# Shaping a nanobody against bacterial acylphosphatase

The target is a bacterial acylphosphatase: MIRKHIIFSGRVQGVGFRYTSCYFAQSLGLTGWVKNLWDGDVEMEVQGDPKSVARLVERLHEGRFIRIEHMETEEIPVIKEGSFREIY

The starting nanobody, numbered sequentially rather than by an antibody scheme: EVQLVESGGGLVQPGGSLRLSCAASGRTISTLVMAWYRQAPGKGRELVAGITSRGSTDYADSVKGRFTISRDNAKNTLYLQMNSLRPEDTAVYYCAAHYLDFDLKYLGDSDILFYWGQGTLVTVSS

A model of the two together, with the target as the first chain:
């Protein structure tokens, strides 16, 4: 069980990024949240099995309209959490 | 998408050296976690060495002190320098990568890395 904090930069807003994140995170049993930042980046915290977290990130990189140019990542402490959702 | 192509395998006598290369395309390797794995006949794939996007390295105990993982970002190429080779190092060696950095302790499970080369055979025999 790991938890990651990630800032995604690039063509990541207005391209279905948050919807795609929620869809795949839920199907992979991951918890956390995703939100748009006012500077055009997307911020995420995601928690679960390391292989499932890796799969989510892989899916996002391969999204047809998503272009991730940079990721700033950090492992953070796991918490008790039951869902993955968009926040604002 | 990341594409990986290994080269540099071959036949070598015990005590010899080889350098394996893994040429990457599709992404710059400076943003990837990367690793070398090997698979001997009839055995599972085992981690040999890993390197994070920030340059931290780790090695399997069986190769520590003999093998060195490194990369050349200008050539977009990962290397494995293998010295003091032994017959038990005989295997197909694979390069693998992922977009998301992980602590190297997680790389023992090869399923965490999603991009793989086709492998290069190393045979160490007298």
């Amino acid at each position: 069980m790991i938890r990651k904090h990630i800032i995604f930069s690039g063509r990541v807003q207005g391209v279905g990024f948050r919807y795609t994140s929620c869809y795949f995170a839920q199907s992979l049993g991951l918890t956390g949240w995703v939100k748009n930042l006012w500077d055009g980046d997307v911020e995420m915290e995601v928690q679960g099995d390391p292989k499932s977290v890796a799969r989510l990130v892989e899916r996002l990189h391969e999204g047809r309209f998503i272009r991730i140019e940079h990721m700033e990542t950090e492992e953070i402490p796991v918490i008790k959490e039951g869902s993955f959702r968009e926040i604002y | 998408e990341v594409q990986l192509v290994e080269s540099g395998g071959g036949l070598v006598q015990p005590g010899g050296s080889l350098r394996l290369s893994c040429a990457a395309s599709g992404r710059t390797i400076s943003t990837l976690v990367m690793a070398w794995y090997r698979q001997a006949p009839g055995k599972g794939r085992e981690l040999v060495a890993g390197i994070t996007s920030r340059g931290s390295t780790d090695y399997a105990d069986s190769v520590k002190g003999r093998f060195t993982i490194s990369r050349d970002n200008a050539k977009n190429t990962l290397y494995l320098q293998m010295n003091s080779l032994r017959p038990e190092d005989t295997a197909v060696y694979y390069c693998a990568a992922h977009y998301l950095d992980f602590d190297l302790k997680y790389l023992g499970d090869s399923d965490i890395l999603f991009y793989w080369g086709q492998g290069t055979l190393v045979t160490v025999s007298s």

All structures and binding effects here are predicted from computer models, not measured.

## Trial 1: Phe114→Lys

Q: Phe114, in the binder's CDR3 loop, rests against the target's helix at Ala54, Arg55 and Glu58. Would Phe114→Lys be a gain or a loss for predicted binding?

A: A gain. Lys114 still touches Glu58 and adds a salt bridge to target Glu62. A positive charge probably suits this acidic stretch better than a hydrophobic ring does. This variant becomes the reference, the best design so far and the base for further replacements.

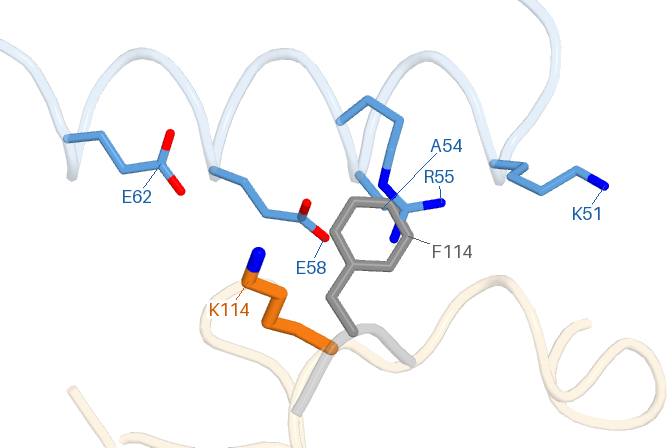
Phe114→Lys, with the old side chain gray, the new one orange, and target Lys51, Ala54, Arg55, Glu58 and Glu62 blue. The close-ups each come from a single predicted structure, whose polar contacts are dashed; the text goes by what most predictions agree on, which may be fewer bonds.

## Trial 2: His98→Asn

Q: Binder His98, in CDR3, touches and hydrogen-bonds to target Glu58 and Ala54, the latter through its backbone. True or false: His98→Asn is predicted to bind less tightly than the reference.

A: False; it is predicted to bind more tightly. Asn98 lets go of Ala54 but keeps a hydrogen bond to Glu58, which binder Tyr99 now touches too. The compact amide may let the loop settle around this glutamate. Asn98 joins the reference.

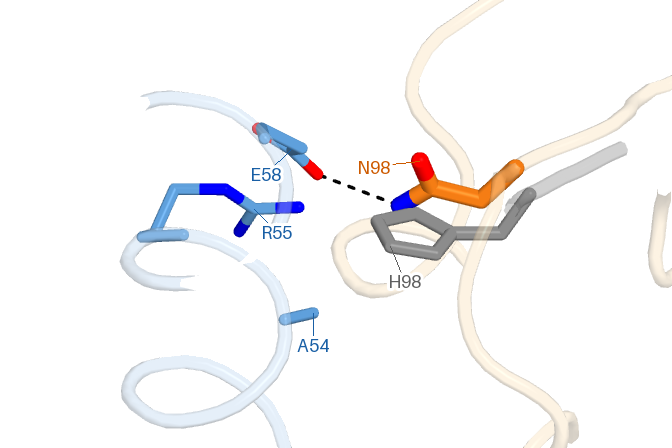
His98→Asn beside target Ala54, Arg55 and Glu58.

## Trial 3: Leu32→Ala

Q: Binder Leu32, in CDR1, has no lasting contact with the target. Does Leu32→Ala reduce predicted affinity?

A: Yes, sharply. Ala32 also stays clear of the target, but binder Asn98 and Tyr99 lose target Glu58, while binder Arg27 pairs with it. Leucine's bulk may hold CDR3 in position, and it stays in the reference.

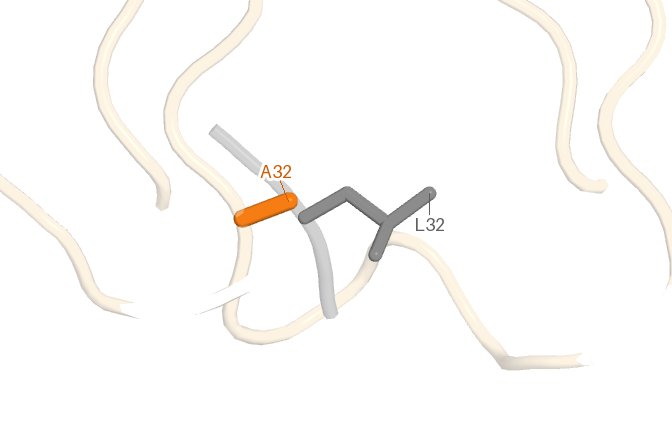
Leu32→Ala, with no target residue near enough to draw.

## Trial 4: Asp109→Tyr

Q: Binder Asp109, in CDR3, only grazes target Lys51. Would Asp109→Tyr be a gain or a loss for modelled binding?

A: A loss. Tyr109 finds no stable partner, and binder Asp111 and Ile112 lose their backbone hydrogen bonds to target Arg55. A small acid likely suits this positive patch better than a bulky neutral ring, and Asp109 is kept.

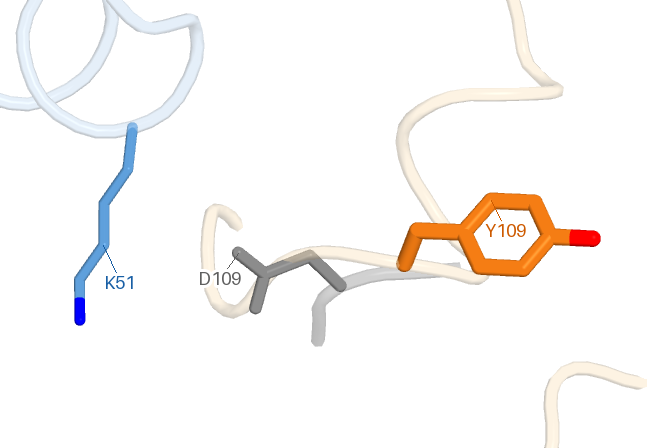
Asp109→Tyr near target Lys51.

## Trial 5: Lys114→Asn

Q: Binder Lys114 lies against target Glu58 and forms a salt bridge with Glu62. True or false: Lys114→Asn loosens predicted binding.

A: True, and by a wide margin. Asn114 hydrogen-bonds to target Glu58 and the Ala54 backbone, but the salt bridge disappears and binder Asn98 loses its hold on Glu58. A short, neutral side chain apparently cannot replace lysine's reach and charge. Lys114 stays.

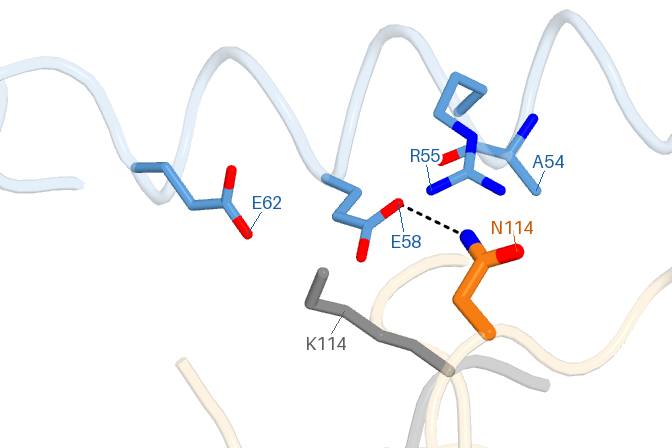
Lys114→Asn with target Ala54, Arg55, Glu58 and Glu62.

## Trial 6: Tyr99→Arg

Q: Binder Tyr99, in CDR3, leans on Glu58 and His61 of the target's helix. Does Tyr99→Arg reduce computed affinity?

A: Yes, it falls steeply. Arg99 touches the same residues and even forms a salt bridge with Glu58. However, binder Asn98 loses Glu58, and binder Leu100 loses target Thr73. The new charge pair seems to come at its neighbors' expense, so the reference keeps tyrosine.

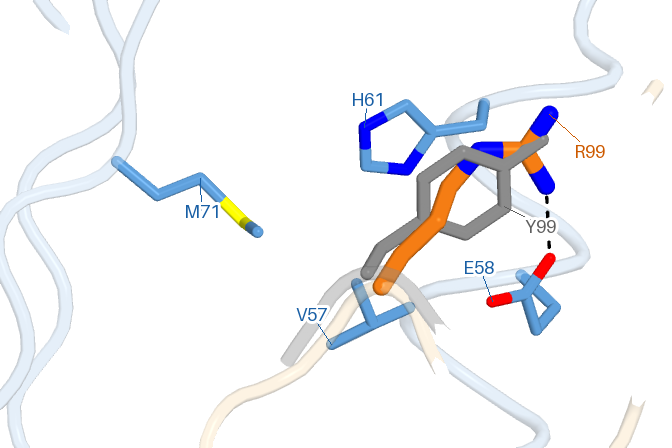
Tyr99→Arg among target Val57, Glu58, His61 and Met71.

## Trial 7: Arg54→His

Q: The binder's Arg54, in CDR2, forms a salt bridge with target Glu72. Would Arg54→His be a gain or a loss for predicted binding?

A: Neither one; the two designs come out about level. His54 makes no persistent target contact, which suggests the bridge contributes little, as is common for charge pairs exposed to water. The reference is unchanged.

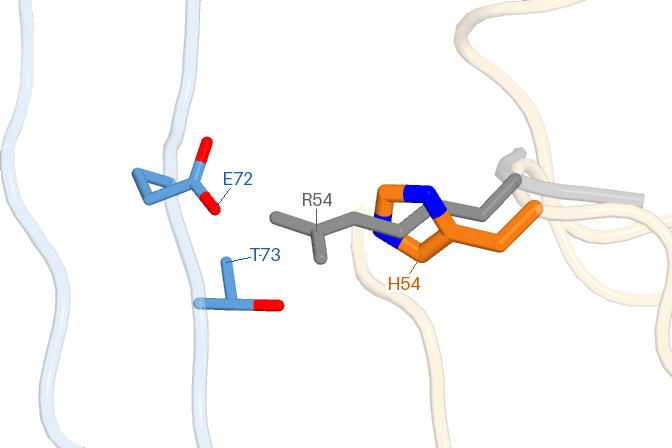
Arg54→His near target Glu72 and Thr73.

## Trial 8: Asp101→Gly

Q: Binder Asp101, in CDR3, hydrogen-bonds through its backbone to Lys4 on a target strand. True or false: the Asp101→Gly variant is expected to bind less tightly than the reference.

A: True, it is expected to bind far less tightly. The backbone bond survives, and binder Phe102 even gains contact with Lys4, so the contacts do not explain the drop. Glycine may make the loop too flexible. Asp101 remains.

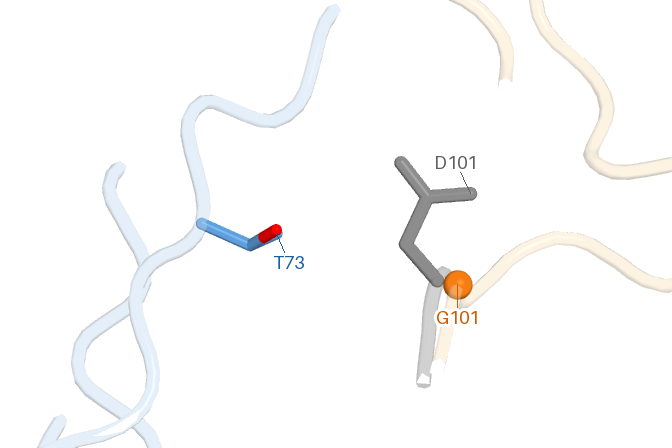
Asp101→Gly beside target Thr73.

## Trial 9: Arg27→Phe

Q: Binder Arg27, in CDR1, hydrogen-bonds to the backbone of Ile68 in a target loop. Does Arg27→Phe reduce modelled affinity?

A: Yes, greatly. Phe27 has no regular contact with the target, and binder Ile112 loses its backbone bond to target Arg55. This position may prefer a long, charged side chain to a ring. Arg27 is retained.

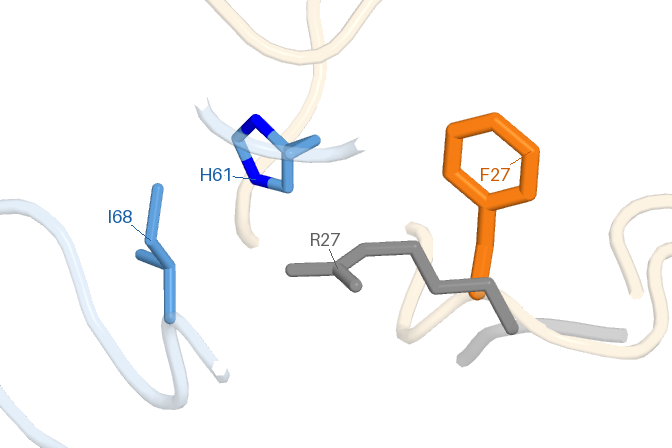
Arg27→Phe with target His61 and Ile68.

## Trial 10: Phe102→Asp

Q: Binder Phe102, in CDR3, covers target Ile2, Pro50 and Ala54, where a strand meets the helix. Would Phe102→Asp be a gain or a loss for computed binding?

A: A large loss. Asp102 leaves the patch, and binder Leu100 comes away from target Val57 and Thr73. New polar contacts, including a salt bridge from binder Asp103 to target Lys4, do not compensate. A carboxylate is probably too costly to bury against this nonpolar surface. Phe102 stays.

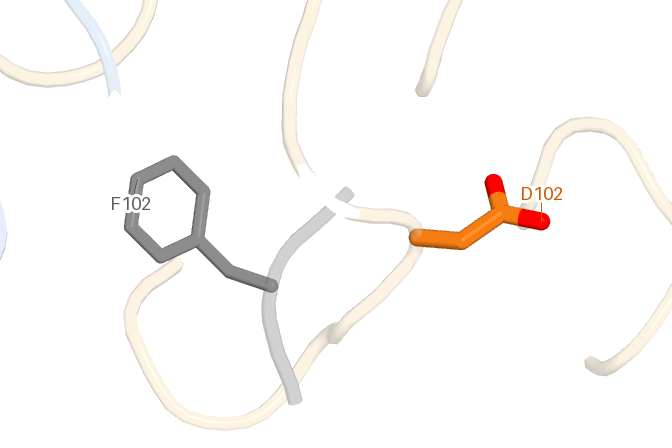
Phe102→Asp, with the old binder overlaid on the new pose and no target residue close enough to draw.

## Trial 11: Tyr99→Ser and Lys114→Phe

Q: Binder Tyr99 touches target Glu58 and His61, while binder Lys114 touches Glu58 and pairs with target Glu62. True or false: combining Tyr99→Ser and Lys114→Phe weakens predicted binding.

A: True, severely. Ser99 hydrogen-bonds to Glu58 but misses His61. Phe114 spreads along the target's helix without a salt bridge, and binder Asn98 loses Glu58. Removing the ring at 99 and the charge at 114 may both hurt, though their shares are unknown. Neither replacement is kept.

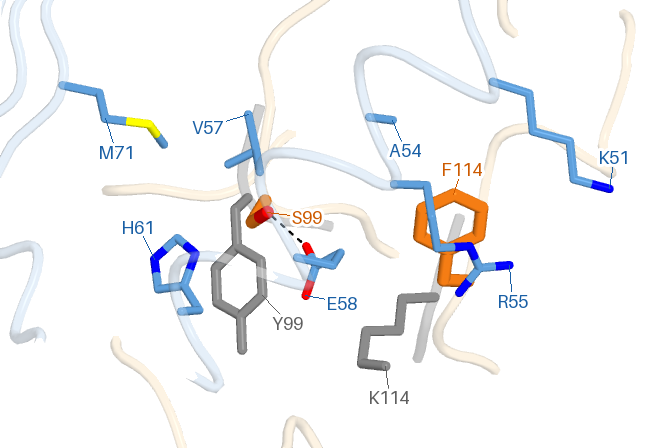
Tyr99→Ser and Lys114→Phe with target residues including Lys51, Ala54, Arg55, Glu58 and His61.

## Trial 12: Leu104→Phe and Asp111→Glu

Q: In the binder's CDR3, Leu104 has no consistent target contact, while Asp111 forms a salt bridge with target Lys51 and a backbone hydrogen bond to target Arg55. Do Leu104→Phe and Asp111→Glu together reduce predicted affinity?

A: No, predicted affinity increases. Phe104 stays off the target, and Glu111 preserves the aspartate's contacts. Elsewhere, binder Phe102 now touches target Lys4, and binder Tyr106 rests against target Glu75. The loop may sit more snugly on the strands, but neither replacement can be credited alone. Both enter the reference.

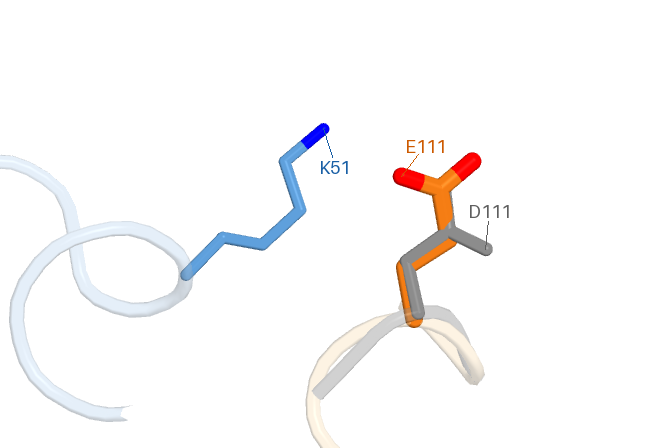
Asp111→Glu beside target Lys51.

## Trial 13: Arg54→Thr and Tyr99→His

Q: Binder Arg54 now just brushes target Thr73, and binder Tyr99 lies against target Glu58 and His61. Would Arg54→Thr with Tyr99→His be a gain or a loss for modelled binding?

A: A loss. Thr54 has no stable target partner, His99 keeps only His61, and binder Tyr106 no longer rests on target Glu75. Since position 54 tolerates histidine, the smaller ring at 99 is the likelier cause, although this trial does not isolate it. The reference stands.

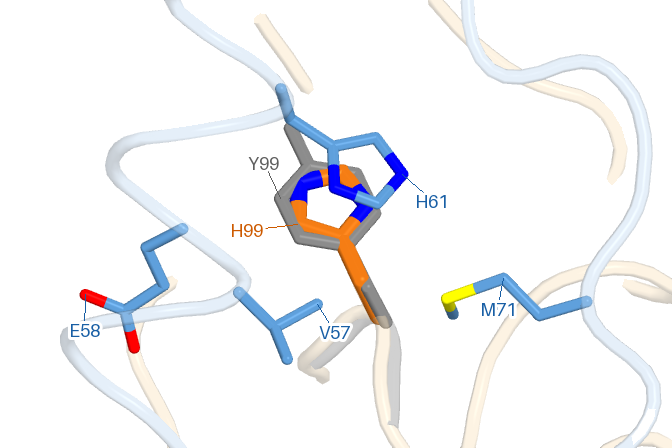
Tyr99→His among target Val57, Glu58, His61 and Met71.

## Trial 14: Asn98→His and Lys114→Phe

Q: Binder Asn98 hydrogen-bonds to target Glu58, and binder Lys114 pairs with target Glu62. True or false: a variant with Asn98→His and Lys114→Phe is predicted to bind less tightly than the reference.

A: True, and the predicted loss is large. His98 turns to target Ala54 and Val57, while Phe114 lies on the helix with no link to Glu62. Binder Glu111 also loses its backbone bond to target Arg55. In line with trials 1 and 2, the glutamates seem better served by the amide and the amine, which both stay.

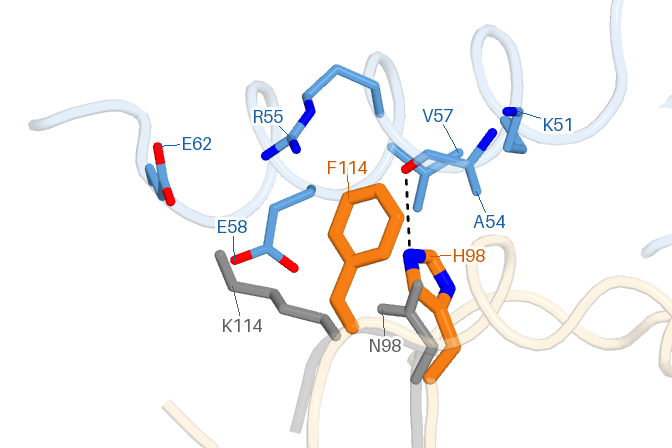
Asn98→His and Lys114→Phe with target residues including Ala54, Arg55, Val57, Glu58 and Glu62.

## Trial 15: Leu100→Gln

Q: Binder Leu100, in CDR3, touches Val57 on the target's helix and Thr73 on one of its strands. Does Leu100→Gln reduce computed affinity?

A: Yes, it decreases. Gln100 keeps Val57 and hydrogen-bonds to target Lys4, but gives up Thr73. The space between helix and sheet probably rewards a branched hydrophobic side chain more than an added polar bond. Leu100 remains.

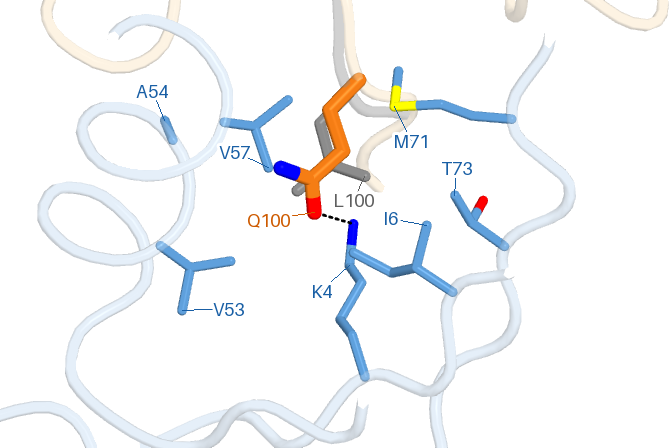
Leu100→Gln with target residues including Lys4, Ile6, Val57 and Thr73.

## Trial 16: Asn98→Arg

Q: Binder Asn98 sits against target Glu58 and hydrogen-bonds to it. Would Asn98→Arg be a gain or a loss for predicted binding?

A: A heavy loss. Arg98 forms a salt bridge with Glu58 and, like histidine, reaches target Ala54. Meanwhile binder Phe102 loses target Lys4, and binder Glu111 loses its backbone bond to target Arg55. Larger side chains here seem to displace the rest of the loop, even when their charge is complementary. Asn98 is kept.

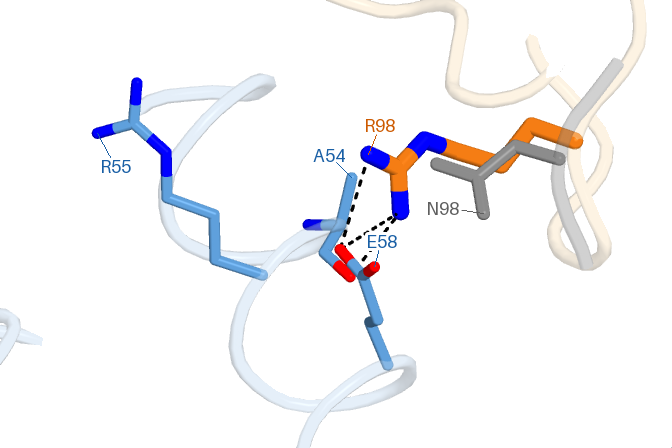
Asn98→Arg beside target Ala54, Arg55 and Glu58.

## Trial 17: Tyr99→Arg and Phe102→Ile

Q: Binder Tyr99 contacts target Glu58 and His61, and binder Phe102 covers target Ile2, Lys4, Pro50 and Ala54. True or false: Tyr99→Arg with Phe102→Ile loosens modelled binding.

A: True, by a long way. Arg99 again pairs with Glu58 as binder Asn98 loses it, and Ile102 only skims Ile2 and Pro50. Isoleucine may lack the breadth for this patch, but Arg99 alone is very costly in trial 6, so isoleucine's share is uncertain. Neither is carried forward.

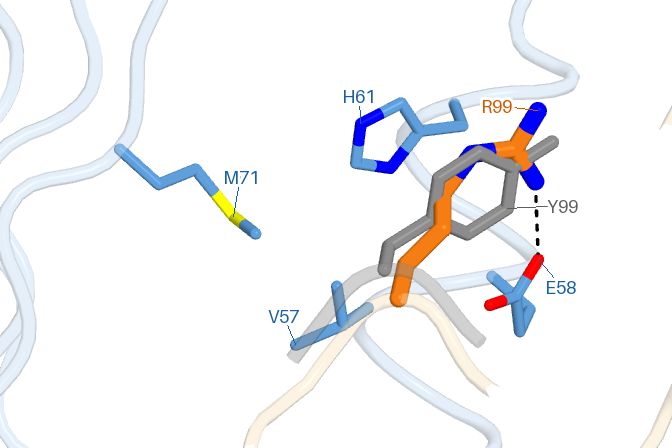
Tyr99→Arg with target Val57, Glu58, His61 and Met71.

## Trial 18: Arg27→Tyr and Glu111→Ile

Q: Binder Arg27 now lightly brushes target His61 and Ile68, while binder Glu111 pairs with target Lys51 and bonds through its backbone to target Arg55. Do Arg27→Tyr and Glu111→Ile together reduce predicted affinity?

A: Yes, it drops sharply. Tyr27 touches and hydrogen-bonds to His61. Ile111 keeps the backbone bond and still touches Lys51 but cannot form a salt bridge, and binder Tyr106 loses target Glu75. The missing charge at 111, another ring at 27, or both could be responsible. The reference is unchanged.

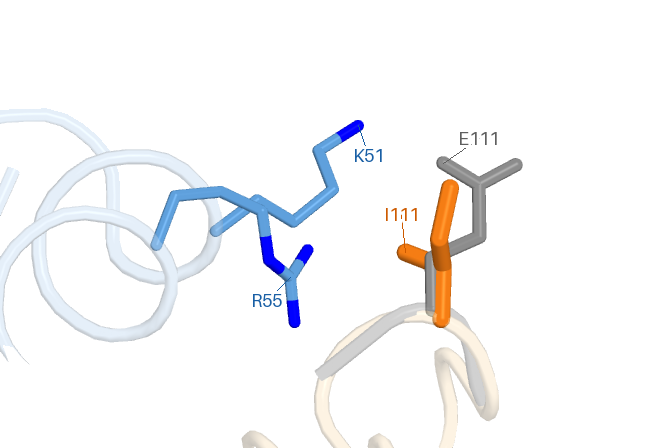
Glu111→Ile beside target Lys51 and Arg55.

## The final design and what the target wants

The best design overall comes from trial 12 and carries His98→Asn, Leu104→Phe, Asp111→Glu and Phe114→Lys. It is predicted to bind far better than the starting nanobody, and its interface is modelled with confidence.

Its sequence: EVQLVESGGGLVQPGGSLRLSCAASGRTISTLVMAWYRQAPGKGRELVAGITSRGSTDYADSVKGRFTISRDNAKNTLYLQMNSLRPEDTAVYYCAANYLDFDFKYLGDSEILKYWGQGTLVTVSS

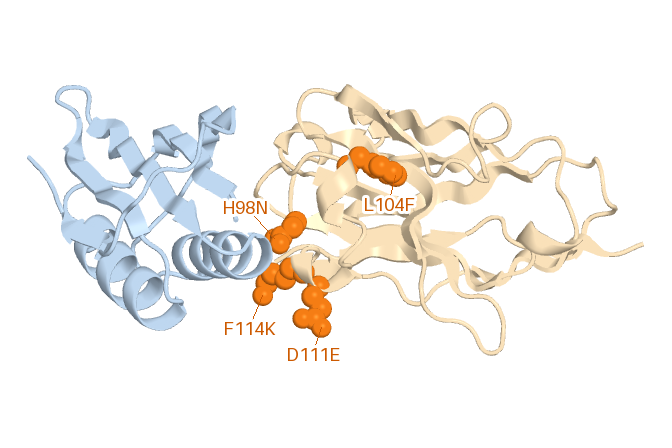
The final complex, with the target pale blue, the binder pale orange and side chains that differ from the start as orange spheres.

CDR3 carries the interface. Where the target's helix meets its strands, the predictions favor hydrophobic side chains: binder Leu100 on target Val57 and Thr73, and the broad ring of binder Phe102 on target Ile2, Lys4, Pro50 and Ala54. Binder Tyr106 shares that surface, though no trial replaces it.

At the acidic end of the helix, they favor a small amide at binder position 98 for target Glu58, a tyrosine at 99 for target Glu58 and His61, and a lysine at 114 for target Glu62. At the basic end, they favor acids at binder positions 109 and 111 facing target Lys51, with the loop's backbone bonded to target Arg55. The preference for binder Glu111 over aspartate is seen only together with Phe104.

The predictions argue against polar side chains at binder positions 100 and 102, extra bulk at 98, arginine at 99 and rings at 27. They also favor keeping binder Leu32 and Asp101, whose side chains may support the loop's shape. Across these models, a new salt bridge or hydrogen bond tends not to pay off when neighboring CDR3 residues lose their hold on the target.